# Fitting a minibinder to a Clp protease subunit

A proline in one of the target's loops formed the meeting point for two helices of the binder, while a short binder strand lay along a target strand elsewhere in the site. The target was the proteolytic subunit of the ATP-dependent Clp protease from Betaproteobacteria, and the binder was a 93-residue miniprotein.

Target sequence: MKPQELLCGLDDDPNNGGSNNTAFTNLLRYERQAPVRQISYYVCGEIQEPQYYTELFYTLRSAGPTDLIYLHLNSPGGDFDTGLQIINNMQASEAQIITVLEARAYSMAAMIFLAGNDLIVHDNCQLMFHTYSGNFAGKGNEQQAQVVAIASWFQKVMTRICTPFLTKGEIDRIQHGSDVWMDSDEIRRRLARIKRSQGKTVSRQRKGLPAQEDRKG

Starting design: GPGEERFPADPPKFLSWVANVLEEMRRTLEELVRAIPPSSPDGQEAARLLAEVRELIRQLRAGVFDDGSDEENDALLQQLLRINRAIVRIMNS

Predicted starting complex, target first:
Amino acid sequence: MKPQELLCGLDDDPNNGGSNNTAFTNLLRYERQAPVRQISYYVCGEIQEPQYYTELFYTLRSAGPTDLIYLHLNSPGGDFDTGLQIINNMQASEAQIITVLEARAYSMAAMIFLAGNDLIVHDNCQLMFHTYSGNFAGKGNEQQAQVVAIASWFQKVMTRICTPFLTKGEIDRIQHGSDVWMDSDEIRRRLARIKRSQGKTVSRQRKGLPAQEDRKG
Amino acid sequence: GPGEERFPADPPKFLSWVANVLEEMRRTLEELVRAIPPSSPDGQEAARLLAEVRELIRQLRAGVFDDGSDEENDALLQQLLRINRAIVRIMNS
């Protein structure tokens, strides 16, 4: 079987078989990839404009169902649109995505952390959630309309991404300008609480509920 | 590692991912077992890994992992990553 006969659409041009053909393909050696492809990204520092993340977006969208992607986070937040685009591409991905809280994840970075399929919480970390921040331009009536539209939108986004980790009351406080801070101990407590509530229905259907009293202290 | 605790936020997606990985590992290992002399160290290791993967597939289908604790799910992930490293070593040898 010839490599060029296995090409995945990049070389569907009939005259692409010349001596300088470097644009195939190259999906020609189909044992070239390990069964699990592991990819790591480090999202460190301020989240910048979307154009700096196009490789990440492409990787998330093109990833297959055996891929494992780690997103390591140490970020004070940043561009809201970029963070939301990262989250939407994480949600569209076929890969298993692990978000790793390495030190801090504030604002959009906290929301990216929560959007992972698996979450790793190191000791001594912080999350912080606060309201949308931005500038609005135009006439007064146009600015007021933008503020109302953005506030409604932000509340919906935060609710979809952060519940049940954040409570409705906390989201309401954030909407009104309060910050919600938590350290690794509180993050772990919340994640454990969520797991217990999800597991109760399944455990009731199985006879004999698994005991959790002998967890390590 | 120390201080590192993994919290599954989507257990059904994790188990679906495990199933896809195990099937891909099985296909790859079956090809390696056919391609490598069975008396060689790599052929013997490929056969051992294939048997391990087949047992994991049987356990997955039997529901052994359906209600796994966080610790049990992490052990499964680490086992899959160890098998993956071994497959890569054999493929590159």

All structures here were computed, and every outcome rests on predictions of the interface, not on measured affinity. Each step applied one or more changes to the best design so far and was judged against it.

## The binder's strand and second helix

The first step, E5Q with D10N, outperformed the starting design in silico. On the binder's strand, Glu5 had only grazed target Leu119, Ile120 and Val121, whereas Gln5 formed a backbone hydrogen bond with Val121. In the following loop, Asn10 kept the backbone bond that Asp10 had made to target Asn117. Closer strand pairing or the removal of negative charge may have helped, but neither change could be credited alone. Both were carried forward.

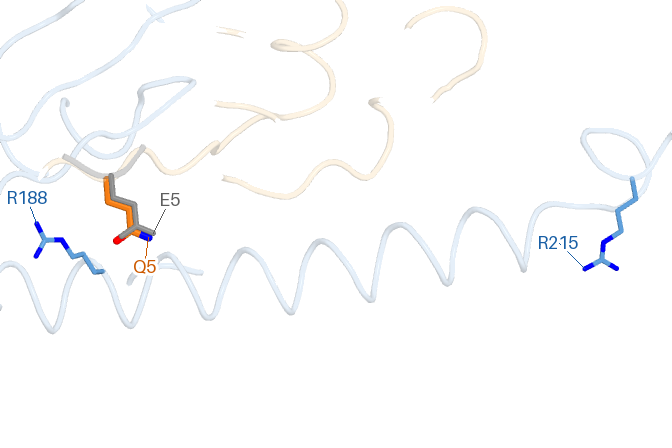
E5Q near target Arg188 and Arg215, with the old side chain in gray, the new one in orange and target residues in blue. Only one of the repeated predictions is pictured each time, with dashes for its possible hydrogen bonds; the text follows the consensus of the predictions, so the two can differ.

E4Y came next and performed on a par with the best design so far. Tyrosine lay against target Ile120 and His122 as glutamate had, but the hydrogen bond to His122 disappeared, as did one from the backbone of binder Gly3 to target Arg188. The aromatic ring offered no evident advantage, and Glu4 stayed.

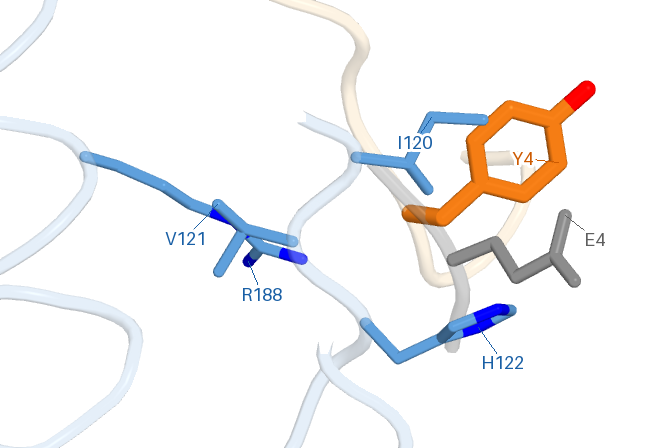
E4Y with target Ile120, Val121, His122 and Arg188.

E45L also made no appreciable difference and was set aside. Neither side chain at this position in the binder's second helix had lasting contact with the target. The bond from binder Glu4 to target His122 vanished here too, suggesting that it was easily lost and of little consequence.

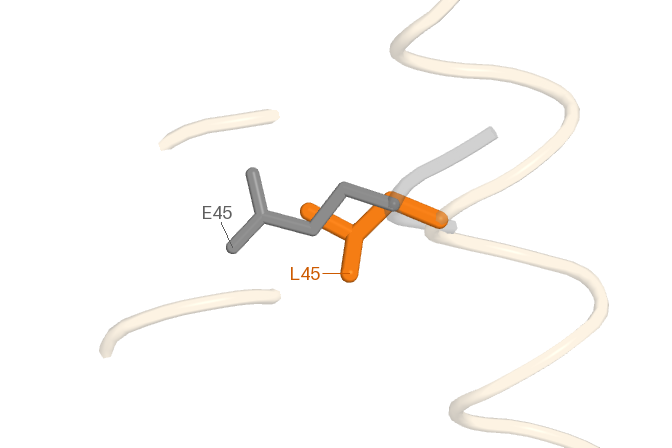
E45L, with no target residue near enough to be drawn.

## The first and third helices

Combining N20L and E31N in the binder's first helix gave a design that underperformed by a wide margin in silico. Leu20 rested on target Pro65 just as Asn20 had. Glu31, however, had formed a salt bridge with target Arg32, which the shorter, neutral Asn31 no longer held. A new bond from binder Trp17 to the backbone of target Thr66 did not compensate. The lost charge pair was a plausible cause, though the leucine could also have contributed, and both changes were dropped.

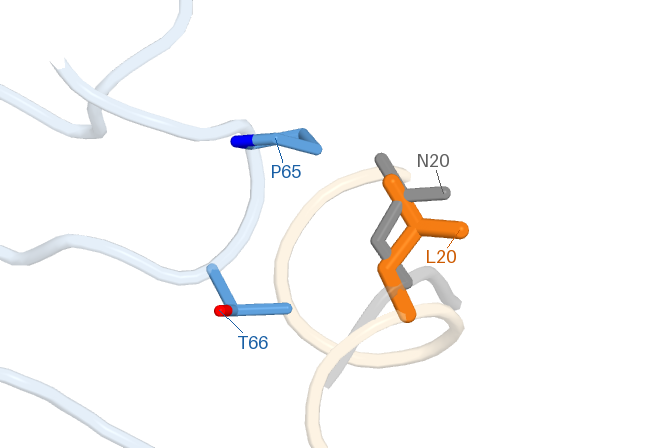
N20L beside target Pro65 and Thr66.

F14H with V88I underperformed as well and was discarded. In the first helix, Phe14 had leaned on target Gln96, which the smaller, more polar histidine only brushed. In the third, Ile88 preserved the contact of Val88 with target Ala34. The binder also shifted on the target, and its Gly3 and Glu4 lost their hold on Arg188 and His122, respectively. Either change might have prompted the movement.

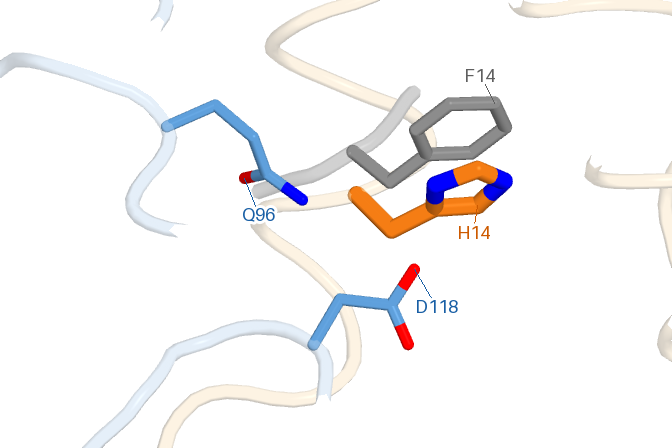
F14H with target Gln96 and Asp118.

With K13N alone, the design again underperformed in silico. From the first helix, Lys13 had donated hydrogen bonds to target Asn117 and to the backbones of Ser93 and Ala95, while Asn13 merely skimmed Gln96. New contacts arose from binder Phe7, Pro8 and Asn10, but Gly3 and Glu4 again loosened their grip. Lysine was retained, its long, positively charged side chain probably being better able to reach these oxygen atoms.

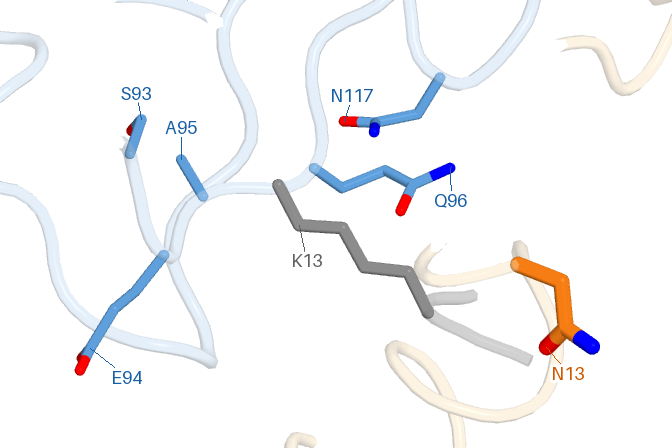
K13N among target Ser93, Glu94, Ala95, Gln96 and Asn117.

The single change L81A underperformed severely. Leu81, in the binder's third helix, had sat against target Leu68, and alanine made no sustained contact in its place. Binder Trp17 also came away from target Val36. The leucine therefore seemed to fill part of a hydrophobic cluster and help position the tryptophan, work that a methyl group could not do. Leu81 was kept.

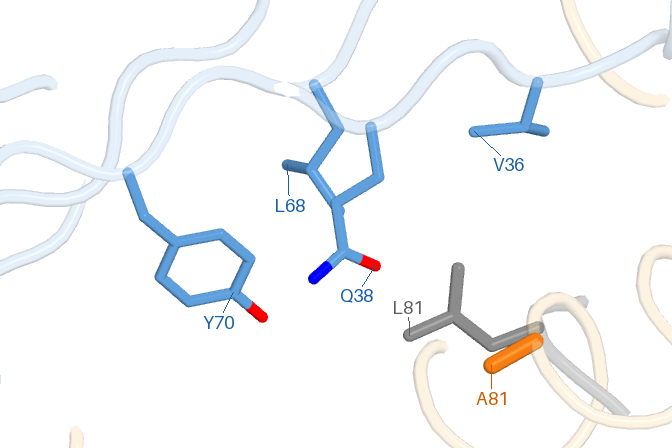
L81A facing target Val36, Gln38, Leu68 and Tyr70.

T28S left performance essentially unchanged. Thr28, in the first helix, had only fleeting contact with target Arg32 and Pro35, and serine still brushed Pro35. The hydrogen bonds from binder Gly3 and Glu4 dropped out once more. Threonine's extra methyl group apparently mattered little, and the change was not adopted.

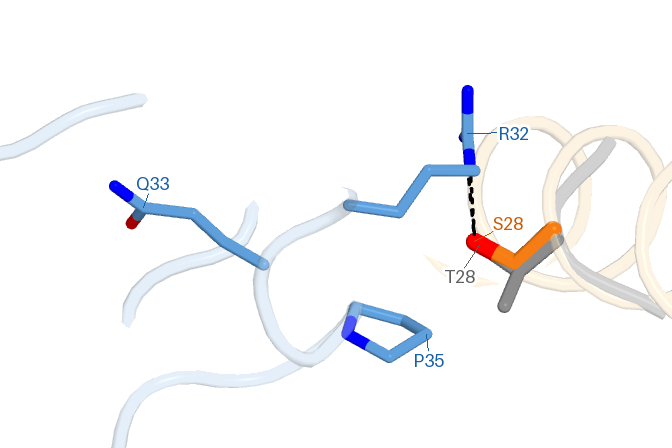
T28S near target Arg32, Gln33 and Pro35.

## The strand and its neighbours

Back on the binder's strand, Q5L matched the best design so far in silico and was not taken further. Leu5 lacked the backbone bond to target Val121 and only grazed that strand, and binder Phe7 lost its contact with Val121. This tolerance argued against explaining the first step's gain by that bond alone.

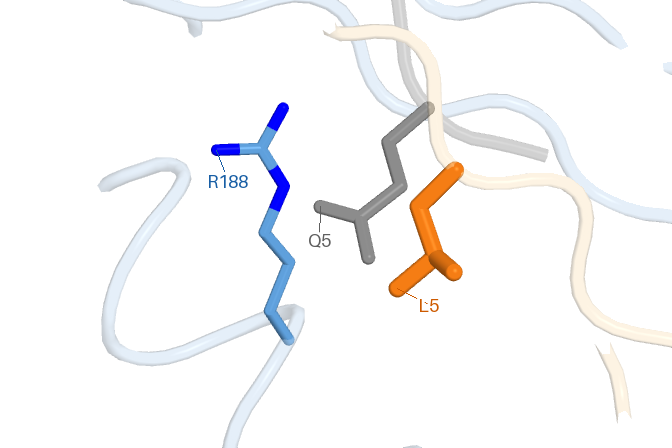
Q5L beside target Arg188.

At the adjacent position, R6F outperformed the best design so far and was carried forward. Arg6 had lain across target Asp118 and Ile120, forming a salt bridge with the aspartate. Phenylalanine covered the same residues without the charge pair. Binder Lys13 also gave up its bonds to target Ser93 and Asn117, and Phe14 eased away from Gln96. These losses did not explain the gain, but a flat, nonpolar ring may have suited Ile120 better than a flexible arginine, whose salt bridge had to compete with water.

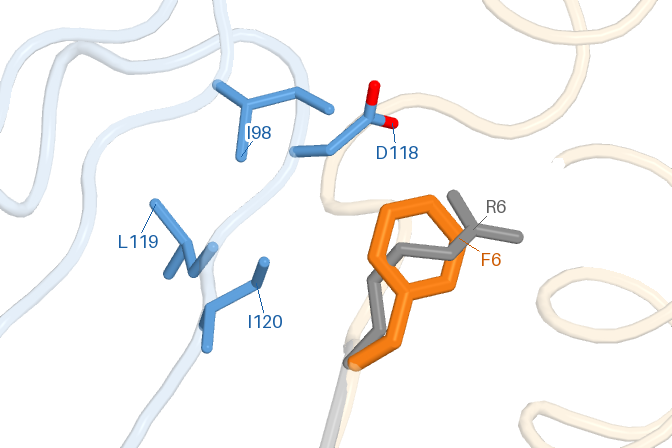
R6F over target Ile98, Asp118, Leu119 and Ile120.

The pairing of F7L and E24S underperformed in silico, and neither was kept. Leu7 maintained the backbone bond to target Leu119, touched that residue and still met Val121 and Leu191, but it lost the contact of Phe7 with Arg188. In the first helix, Ser24 lay against target Pro35 as Glu24 had. Binder Lys13 regained its bonds to Ser93 and Asn117 without rescuing the design. The larger ring may have bridged the target's strand and helix better, although the serine could have shared responsibility.

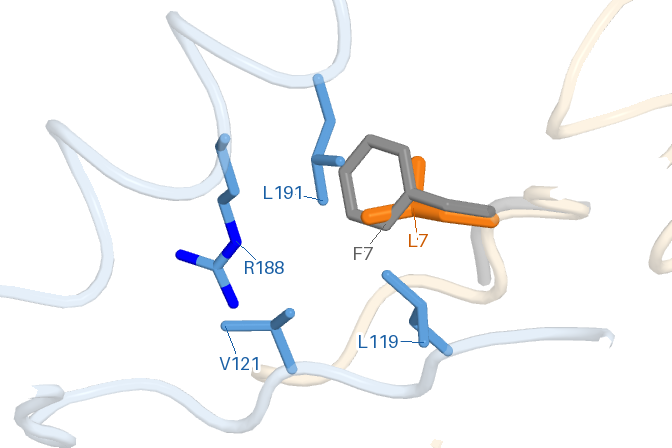
F7L with target Leu119, Val121, Arg188 and Leu191.

E4R together with F14Y produced a tie, so both were left behind. Arg4 still rested on target Ile120 and His122, without the hydrogen bond to the histidine. Tyr14, like Phe14, made only glancing contact with target Gln96 and Asp118. With glutamate, tyrosine and arginine all tolerated, position 4 appeared largely indifferent to charge.

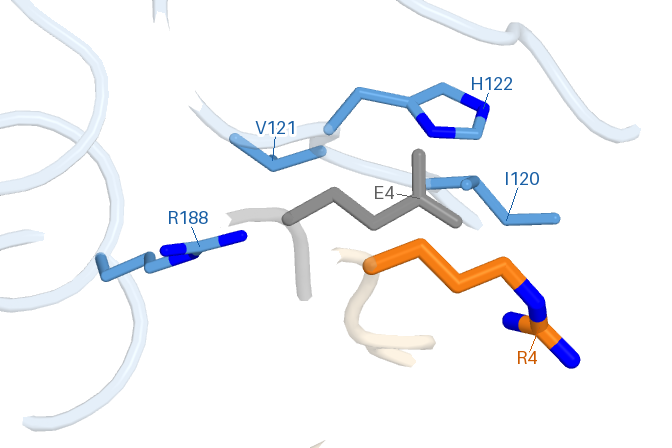
E4R with target Ile120, Val121, His122 and Arg188.

## Along the target's helices

D70Y, in the binder's third helix, neither outperformed nor underperformed. Asp70 had formed a salt bridge with target Lys195. Tyrosine instead lay against Lys195 and Leu191 and hydrogen-bonded to the Leu191 backbone. Elsewhere, binder Lys13 and Thr28 gained bonds to target Asn117 and Arg32, respectively. The new contacts may simply have offset the lost charge pair, and Asp70 remained.

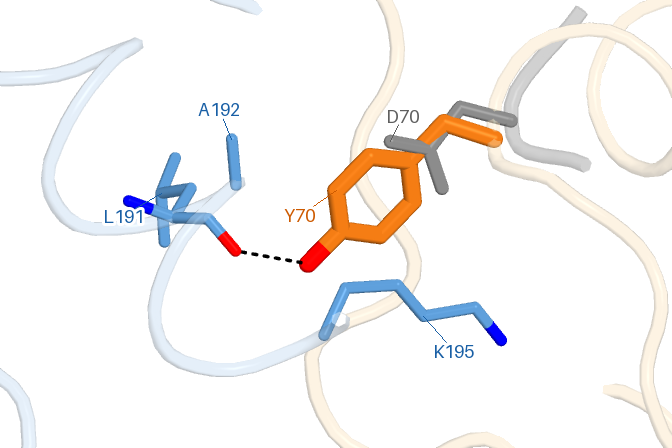
D70Y against target Leu191, Ala192 and Lys195.

Q5E with G68A likewise came out level in silico and was not adopted. The restored Glu5 kept the backbone bond to target Val121 and added a salt bridge to Arg188. In the loop before the binder's third helix, Ala68 preserved the backbone bond of Gly68 to target Lys195. Strand pairing thus did not require glutamine, and the added salt bridge brought no net benefit in this combination.

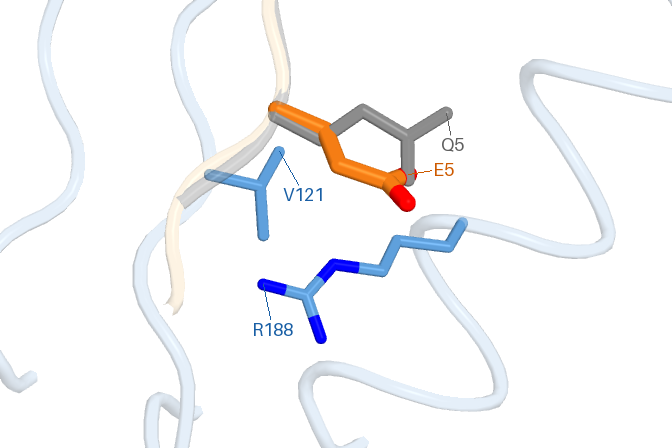
Q5E with target Val121 and Arg188.

The design carrying E24D and D67P underperformed, and both changes were dropped. Asp24 stayed against target Pro35. Pro67, in contrast, lost the salt bridge from binder Asp67 to target Arg206, and neighbouring Gly68 lost its backbone bond to Lys195. Proline, uncharged and rigid, may have reshaped the loop. Still, shortening Glu24 could also have mattered, since both steps that did so fell behind.

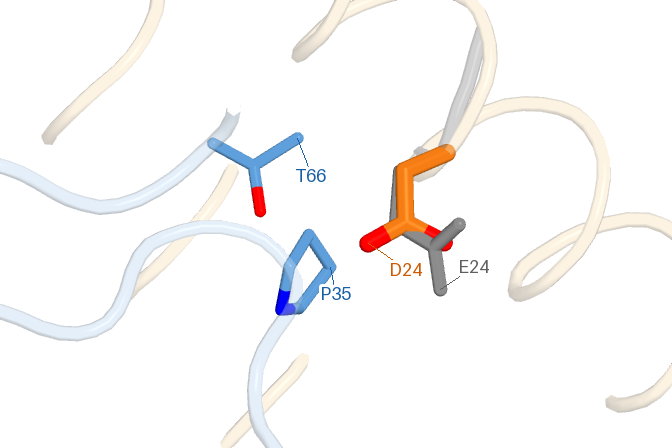
E24D near target Pro35 and Thr66, with the old binder overlaid on the new pose.

## The whole interface

The best design overall carried E5Q, R6F and D10N. It outperformed the starting design in silico, and its interface was predicted with confidence.

Final design: GPGEQFFPANPPKFLSWVANVLEEMRRTLEELVRAIPPSSPDGQEAARLLAEVRELIRQLRAGVFDDGSDEENDALLQQLLRINRAIVRIMNS

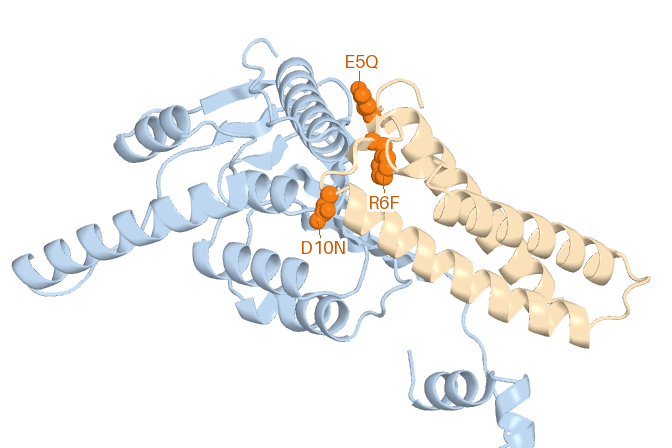
The final complex, with the target in pale blue, the binder in pale orange and side chains differing from the start as orange spheres.

The predictions favored a binder whose strand and adjoining loop paired through the backbone with target Asn117, Leu119 and Val121. On that strand, phenylalanine was preferred to arginine at position 6, over Ile120 and, less certainly, to leucine at position 7, against Arg188 and Leu191. Binder positions 4 and 5 accepted varied side chains.

On the helices, the clearest preferences were for a bulky hydrophobic residue at binder position 81, against target Leu68, and a long, positive hydrogen-bond donor at position 13, near Ala95. Binder Trp17 lay beside Leu68 too but was never varied. Acidic residues at binder positions 31 and 67, facing target Arg32 and Arg206, also looked useful, although that evidence came from paired changes.

The predictions argued most directly against shrinking Leu81 or Lys13, and more tentatively against histidine at position 14, shorter side chains at 24 and proline at 67. Salt bridges were not favored everywhere: over target Asp118 and Ile120, a nonpolar ring did better than the charge pair it replaced.